Researcher: The target is an oxidoreductase from Baoshanvirus, possibly a single domain of it: MEELKSLKEVEVEKDSQDNLILFISQNNCGKCTVLEFGIPSYMDALELDIPVAHINIDDLEEGRELAEDYYELTSTPTLIAYKKGEQVGRQNSVEGIQQLDALVKDLGISLS

The starting design is a 69-residue minibinder: QKEIIEELMNKLIEYGEKVENGEASDDDLRELISFVREKVKELDSYEAEVFWILLLDIISKFRRKKRQQ

Modelled complex:
């Protein structure tokens, strides 16, 4: 899971990867903390090498308010799936692995 | 819904025992993953998360045993 500090870095990552999952978190978010461990556990167990970029909107160079407007955030954690830079799925108010798995399906990735 | 939970529990017990006994194949794991991923869609988020955690634990045990061989 790659820790990014700017929205510009996220856009570069979107353009350079065939598949990307963006994990958006904030401070004082218990479910965000759970998902920080849940994502690597899920990917490792299923032997998935899907790139995951993580941003914490409280630590972004561009500031929290710009990130909230840019992603139209209503909640955290939020997960967004991109295929060749195009959004193909999104999960707001993520509570666990089920929503992560739904995004992996939206990417069309087969398990082997 | 209680019937779905029973199906999931029975499947996880069956395949968990195969893994513990060293009798599980790669095909067994693939079958279990497909079954759980499909069935948990019918559960609420708390119940689905419990079964995801149980599934991931079985997968991890399988991969550890395979690496030791």
């Amino acid at each position: 899971m790659e820790e990014l500090k700017s929205l510009k870095e996220v856009e570069v990552e979107k353009d350079s990867q065939d598949n990307l999952i963006l994990f958006i978190s904030q401070n004082n978010c218990g479910k965000c903390t759970v998902l920080e461990f849940g994502i690597p556990s899920y990917m490792d167990a299923l032997e998935l090498d899907i790139p995951v970029a993580h941003i914490n909107i409280d630590d972004l160079e561009e500031g929290r308010e710009l990130a909230e407007d840019y992603y139209e955030l209503t909640s955290t954690p939020t997960l967004i799936a991109y295929k060749k830079g195009e959004q193909v799925g999104r999960q707001n108010s993520v509570e666990g692995i089920q929503q992560l798995d739904a995004l992996v399906k939206d990417l069309g990735i087969s398990l082997s | 819904q209680k019937e779905i939970i029973e199906e999931l529990m029975n499947k996880l017990i069956e395949y968990g025992e195969k893994v513990e006994n060293g009798e599980a194949s790669d095909d067994d794991l693939r079958e279990l993953i497909s079954f759980v991923r499909e069935k948990v869609k019918e559960l609420d988020s708390y119940e689905a998360e419990v079964f995801w955690i149980l599934l991931l634990d079985i997968i991890s045990k399988f991969r550890r045993k395979k690496r030791q061989q």

How does it sit?

Modeller: All structures and binding outcomes here are computed, not measured. The binder mainly uses helix 3. Its W52 lies against target Y42, I97, Q98 and D101, while its L56, I59 and R63 run along target Y42, A45 and E47. Near the start of that helix, binder S45, A48 and E49 meet the target stretch from E95 to Q98. From helix 2, I33 touches target L46, and R37 pairs with target D101.

Researcher: Is the R63→E mutant predicted to bind better, worse or the same?

Modeller: Far worse, so the start remains the working design. Binder R63 forms a salt bridge with target E47 and a hydrogen bond to the backbone of target A45. Glutamate would probably repel E47, though the mutant has no reliable pose to inspect.

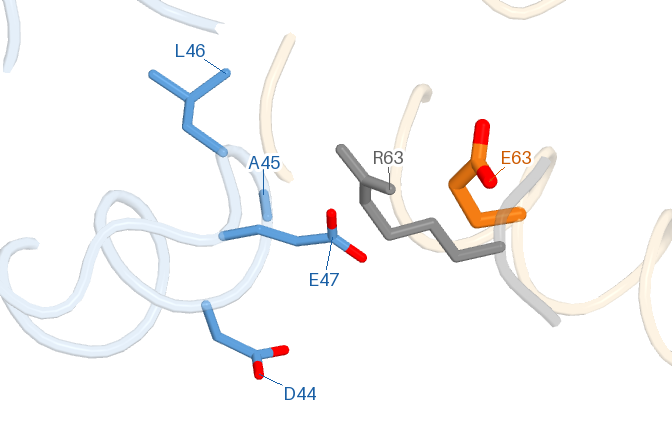
R63→E overlaid on the earlier pose near target A45 and E47, with the old side chain gray, the new one orange and target residues blue. Each close-up shows one of several predicted models, with close polar atoms joined by dashes; the discussion ignores those that don't recur across predictions.

Researcher: How does L56→I, in helix 3, affect the favorability of binding?

Modeller: It is predicted to rise, and I56 is kept. Leucine touches target Y42 and I97, whereas isoleucine touches Y42 and A45. Branching closer to the backbone may fit this face of the target helix better.

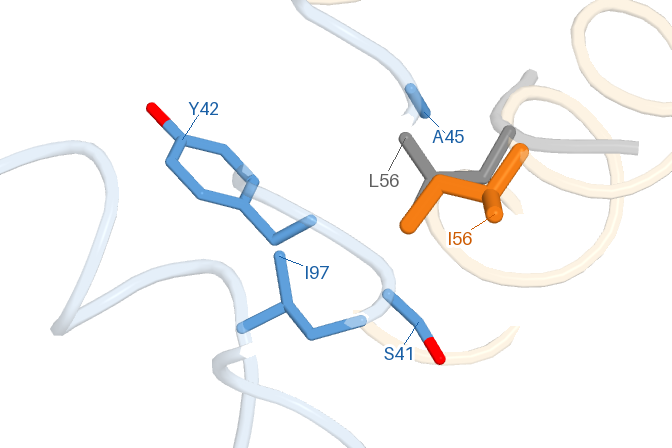
L56→I beside target S41, Y42, A45 and I97.

Researcher: Can L29→I with V40→L, both in helix 2, out-bind the working design?

Modeller: Yes, in the prediction, and both carry forward. Before and after, binder position 29 has no consistent target contact and position 40 only grazes target Q98. The contacts don't explain the gain, and neither substitution can be credited alone.

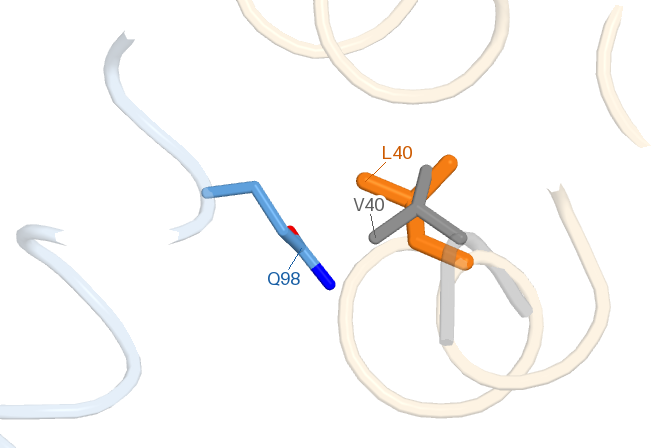
V40→L near target Q98.

Researcher: Is A48→Q, early in helix 3, expected to keep, gain or lose binding?

Modeller: It is expected to lose a great deal, so A48 stays. Both side chains rest against target Q98, but in the mutant, binder E49 loses its packing against target I97. The longer glutamine may disturb how this end of the helix settles.

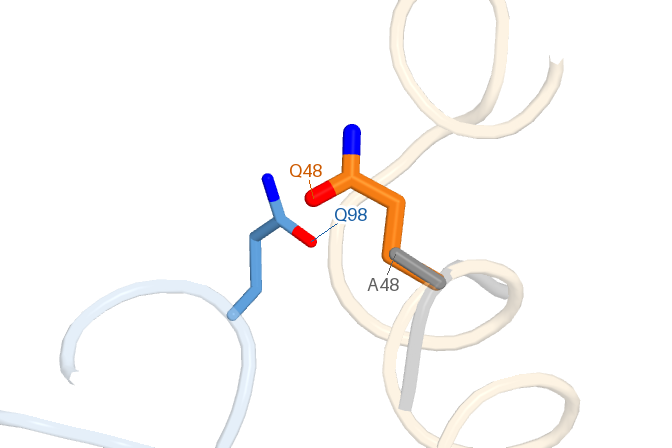
A48→Q beside target Q98.

Researcher: Is E49→V, next along the helix, better, worse or the same?

Modeller: Predicted binding is far worse, and E49 stays. Glutamate lies against target G96 and I97 and hydrogen-bonds to the I97 backbone. Valine's side chain cannot make that bond, which may be why the mutant cannot be placed with confidence.

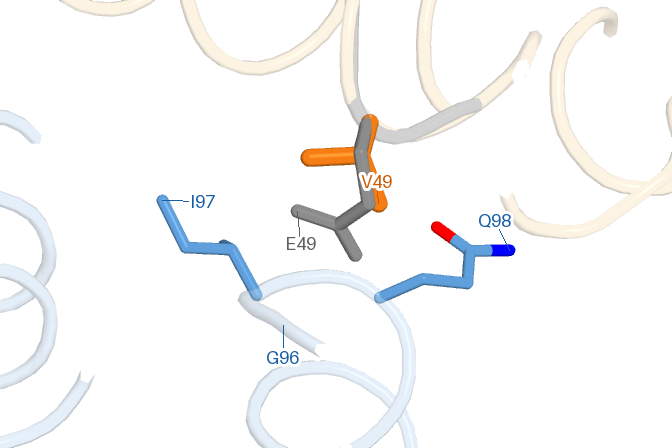
E49→V overlaid on the earlier pose near target G96, I97 and Q98.

Researcher: What does I56→V do to the favorability of binding?

Modeller: It falls sharply in the prediction, so I56 remains. In the working design, isoleucine now reaches target S41, Y42, A45 and I97. Valine has the same branching but is a carbon smaller, and yields no dependable pose. It probably fills this patch too poorly.

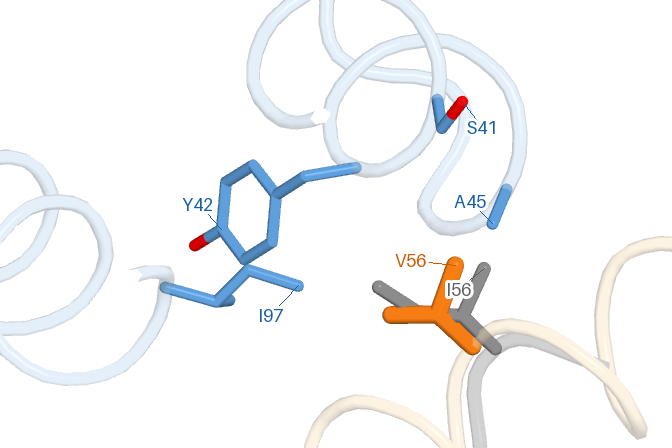
I56→V beside target S41, Y42, A45 and I97.

Researcher: Can L40→Y in helix 2 with I59→L in helix 3 beat the working design?

Modeller: No, its computed binding falls far short, and neither is kept. Binder L40 only brushes target Q98, while I59 rests on target A45. The mutant's placement is uncertain, and tyrosine's bulk, leucine's different shape or both could be responsible.

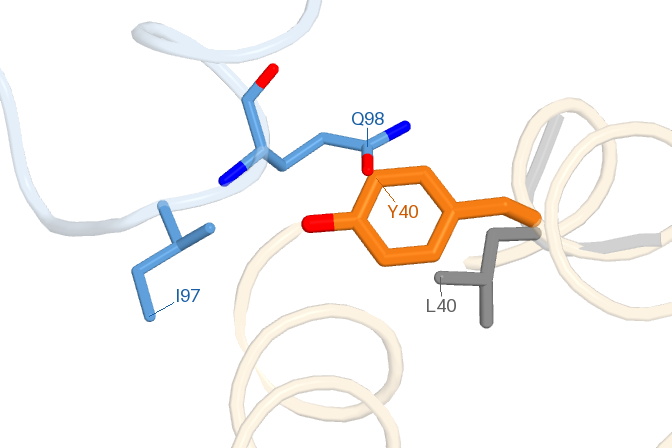
L40→Y overlaid on the earlier pose near target I97 and Q98.

Researcher: Should R37→D, in helix 2, keep, gain or lose binding?

Modeller: A large loss is expected, with no convincing pose, so R37 stays. Arginine forms a salt bridge with target D101 and lies against target K105 and L111, despite sharing K105's charge. Aspartate might suit K105, but it is much shorter and would probably repel D101.

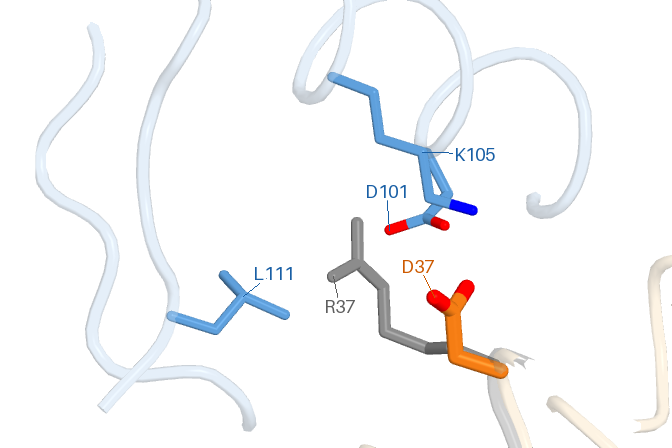
R37→D overlaid on the earlier pose near target D101, K105 and L111.

Researcher: Is A48→T better, worse or the same?

Modeller: About the same in predicted binding, and A48 is retained. Threonine still touches target Q98, although binder R30 loses contact with target S112, and binder I56 with target I97. The site seems to accept a compact side chain more readily than a long glutamine.

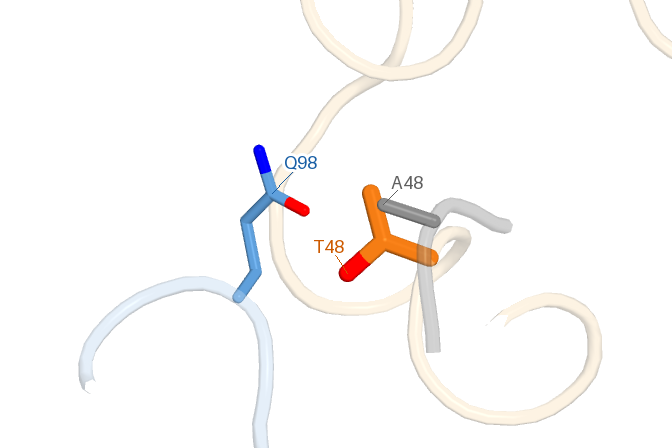
A48→T beside target Q98.

Researcher: How does binding respond to S45→G, in the loop before helix 3, together with R63→K?

Modeller: It is modelled as more favorable, and both join the working design. Lysine keeps the salt bridge with target E47, while its hydrogen bond goes to the backbone of target D44 instead of A45. Glycine gives up serine's by now faint contact with target E95, and the backbone of binder L40 gains a hydrogen bond to target Q98. Either substitution could supply the benefit.

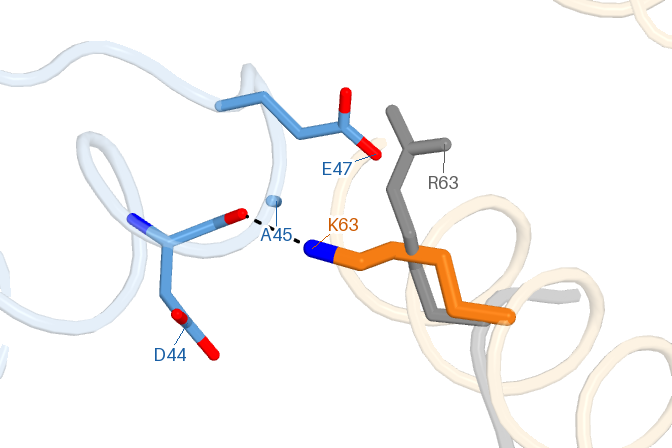
R63→K beside target D44, A45 and E47.

Researcher: Can L40→V with K63→V out-bind the working design?

Modeller: No, it is predicted to fall far short, and both are dropped. Valine at 63 cannot reproduce lysine's bonds to target E47 and D44, a plausible cause. Reverting position 40 might also disturb its backbone bond to target Q98, but there is no trustworthy pose to check.

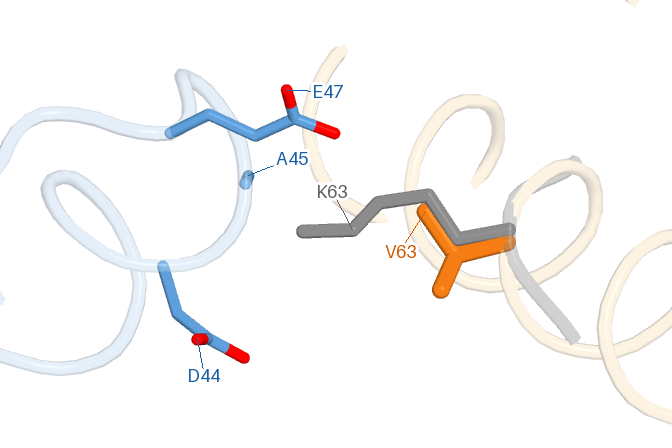
K63→V overlaid on the earlier pose near target D44, A45 and E47.

Researcher: Is R37→L with K63→N likely to keep, gain or lose binding?

Modeller: The prediction is a heavy loss, so R37 and K63 remain. They pair with target D101 and E47 respectively, and neutral replacements cannot form those salt bridges. That may be why no clear binding arrangement emerges, though each substitution's share is unknown.

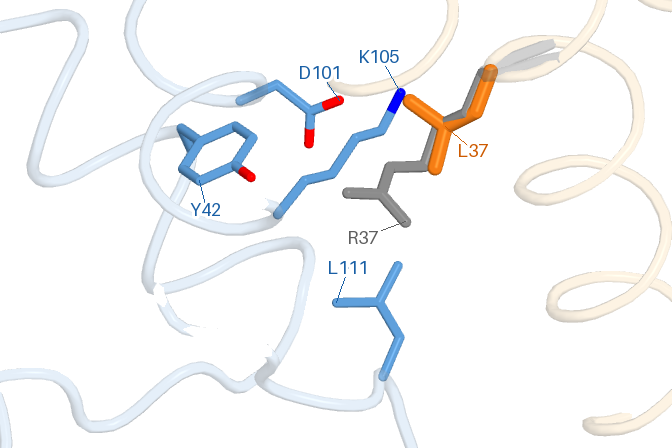
R37→L overlaid on the earlier pose near target Y42, D101, K105 and L111.

Researcher: Does E49→L come out better, worse or the same?

Modeller: Far worse in computed binding, and it is set aside. Binder E49 now hydrogen-bonds to the backbones of target I97 and Q98. Leucine, like valine, leaves the pose unresolved, suggesting that this stretch of backbone needs a polar partner.

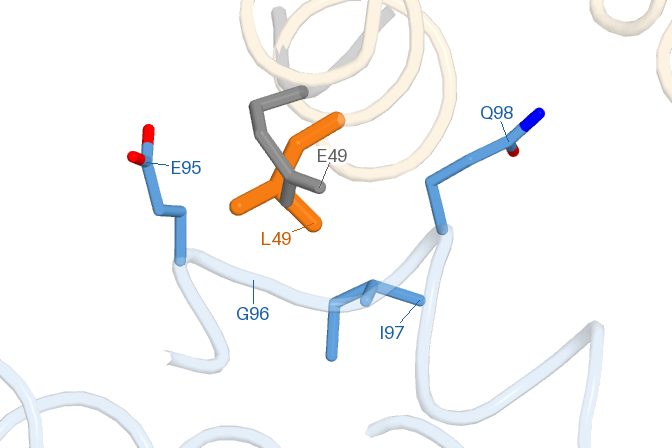
E49→L overlaid on the earlier pose near target E95, G96, I97 and Q98.

Researcher: How do I56→M and I59→L together affect the favorability of binding?

Modeller: It is predicted to drop steeply, so both isoleucines stay. Binder I56 sits against target Y42 and A45, and binder I59 also meets A45. The replacements are still hydrophobic, yet give no reliable pose, so shape probably matters. I59→L appears in both this and an earlier losing pair, but is not isolated.

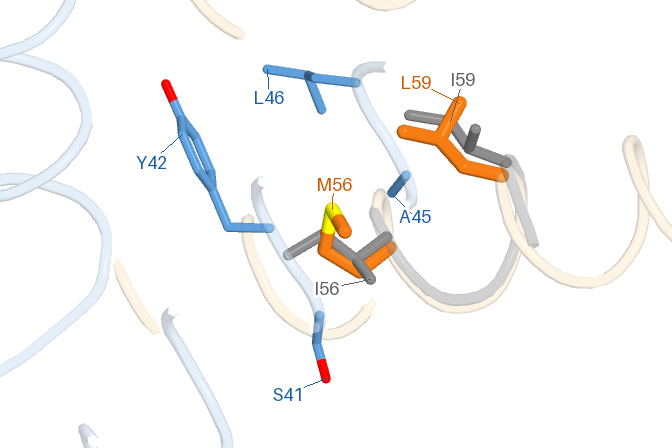
I56→M and I59→L overlaid on the earlier pose near target S41, Y42, A45 and L46.

Researcher: Can R37→S with I56→F bind more strongly than the working design?

Modeller: No, its predicted binding is far weaker, and neither is adopted. The binder sits differently, with phenylalanine spreading over target S41, Y42, A45 and I97. Serine touches target Q98, in place of arginine's contacts with D101, K105 and L111. The missing salt bridge, the ring's bulk or both may outweigh the broader packing.

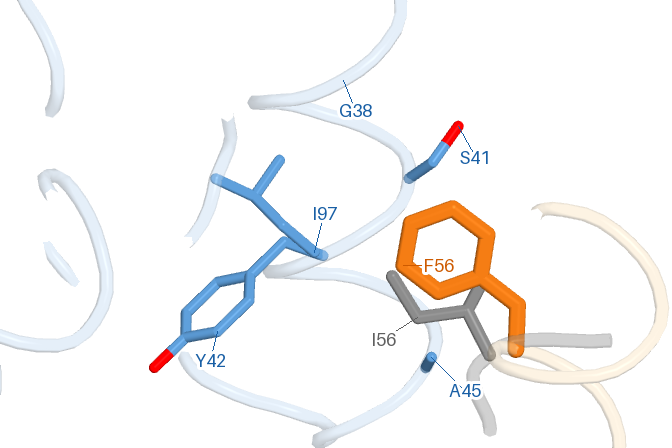
I56→F beside target G38, S41, Y42, A45 and I97.

Researcher: Is E49→H expected to keep, gain or lose binding?

Modeller: It is expected to gain, and H49 is kept. Histidine preserves the packing against target G96 and I97 and the bond to the I97 backbone, and also reaches target V34. The backbones of binder H49 and G45 now bond to target Q98, while binder L40 and W52 lose their bonds to it. Binder I53 gains contact with target I97. The ring seems to combine hydrogen bonding with extra packing, so a negative charge appears unnecessary.

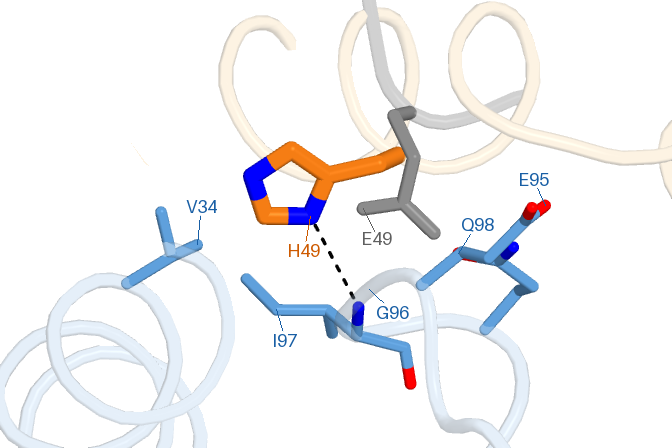
E49→H beside target V34, G96, I97 and Q98.

Researcher: Is N21→K, in helix 1, better, worse or the same?

Modeller: Predicted binding is about the same, so N21 stays. Neither side chain makes lasting contact with the target, which probably explains why the added charge matters little.

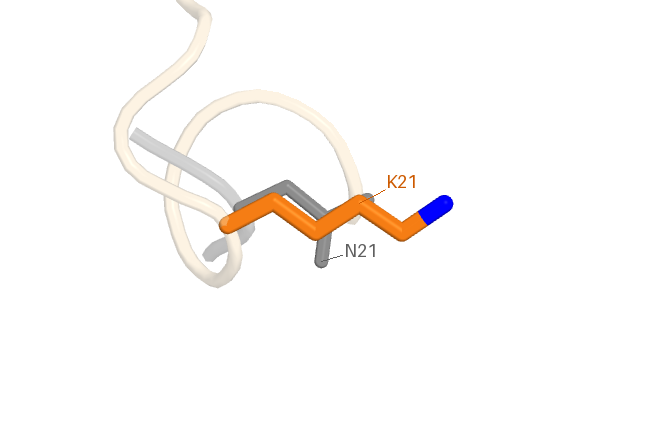
N21→K, with no target residue near enough to draw.

Researcher: Which design is best overall?

Modeller: The one carrying L29→I, V40→L, S45→G, E49→H, L56→I and R63→K. Its interface is confidently modelled, and it is predicted to bind far better than the start: QKEIIEELMNKLIEYGEKVENGEASDDDIRELISFVREKLKELDGYEAHVFWILLIDIISKFKRKKRQQ

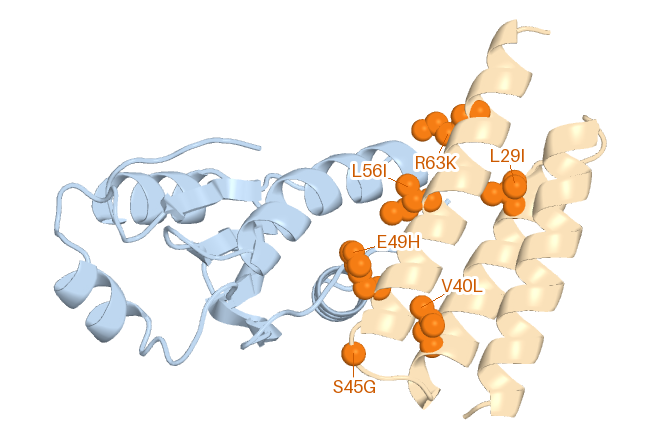
The final complex, with the target pale blue, the binder pale orange and side chains that differ from the start as orange spheres.

Researcher: What does this target want from a binder?

Modeller: The predictions favor a closely fitted hydrophobic center with polar anchors around it. Binder W52 covers target Y42, L46, I97, Q98 and D101, though no substitution tests it. Isoleucine at binder 56 suits target Y42 and A45 better than leucine or valine, and binder I33, I53 and I59 extend the packing.

Around that center, they favor long, positive side chains: arginine at binder 37 for target D101, and lysine or arginine at 63 for target E47. Binder 49 does best with a side chain that can hydrogen-bond to the target's I97 backbone, histidine ahead of glutamate, and binder 48 with something compact. Binder I29, L40, G45 and K63 arrive in paired substitutions, so their individual benefits are uncertain.

The predictions argue against acidic residues at binder 37 or 63, valine or leucine at 49, glutamine at 48 and valine at 56. Neutral residues at 37 or 63, methionine or phenylalanine at 56, tyrosine at 40 and leucine at 59 also warrant caution, though that evidence comes only from double mutants.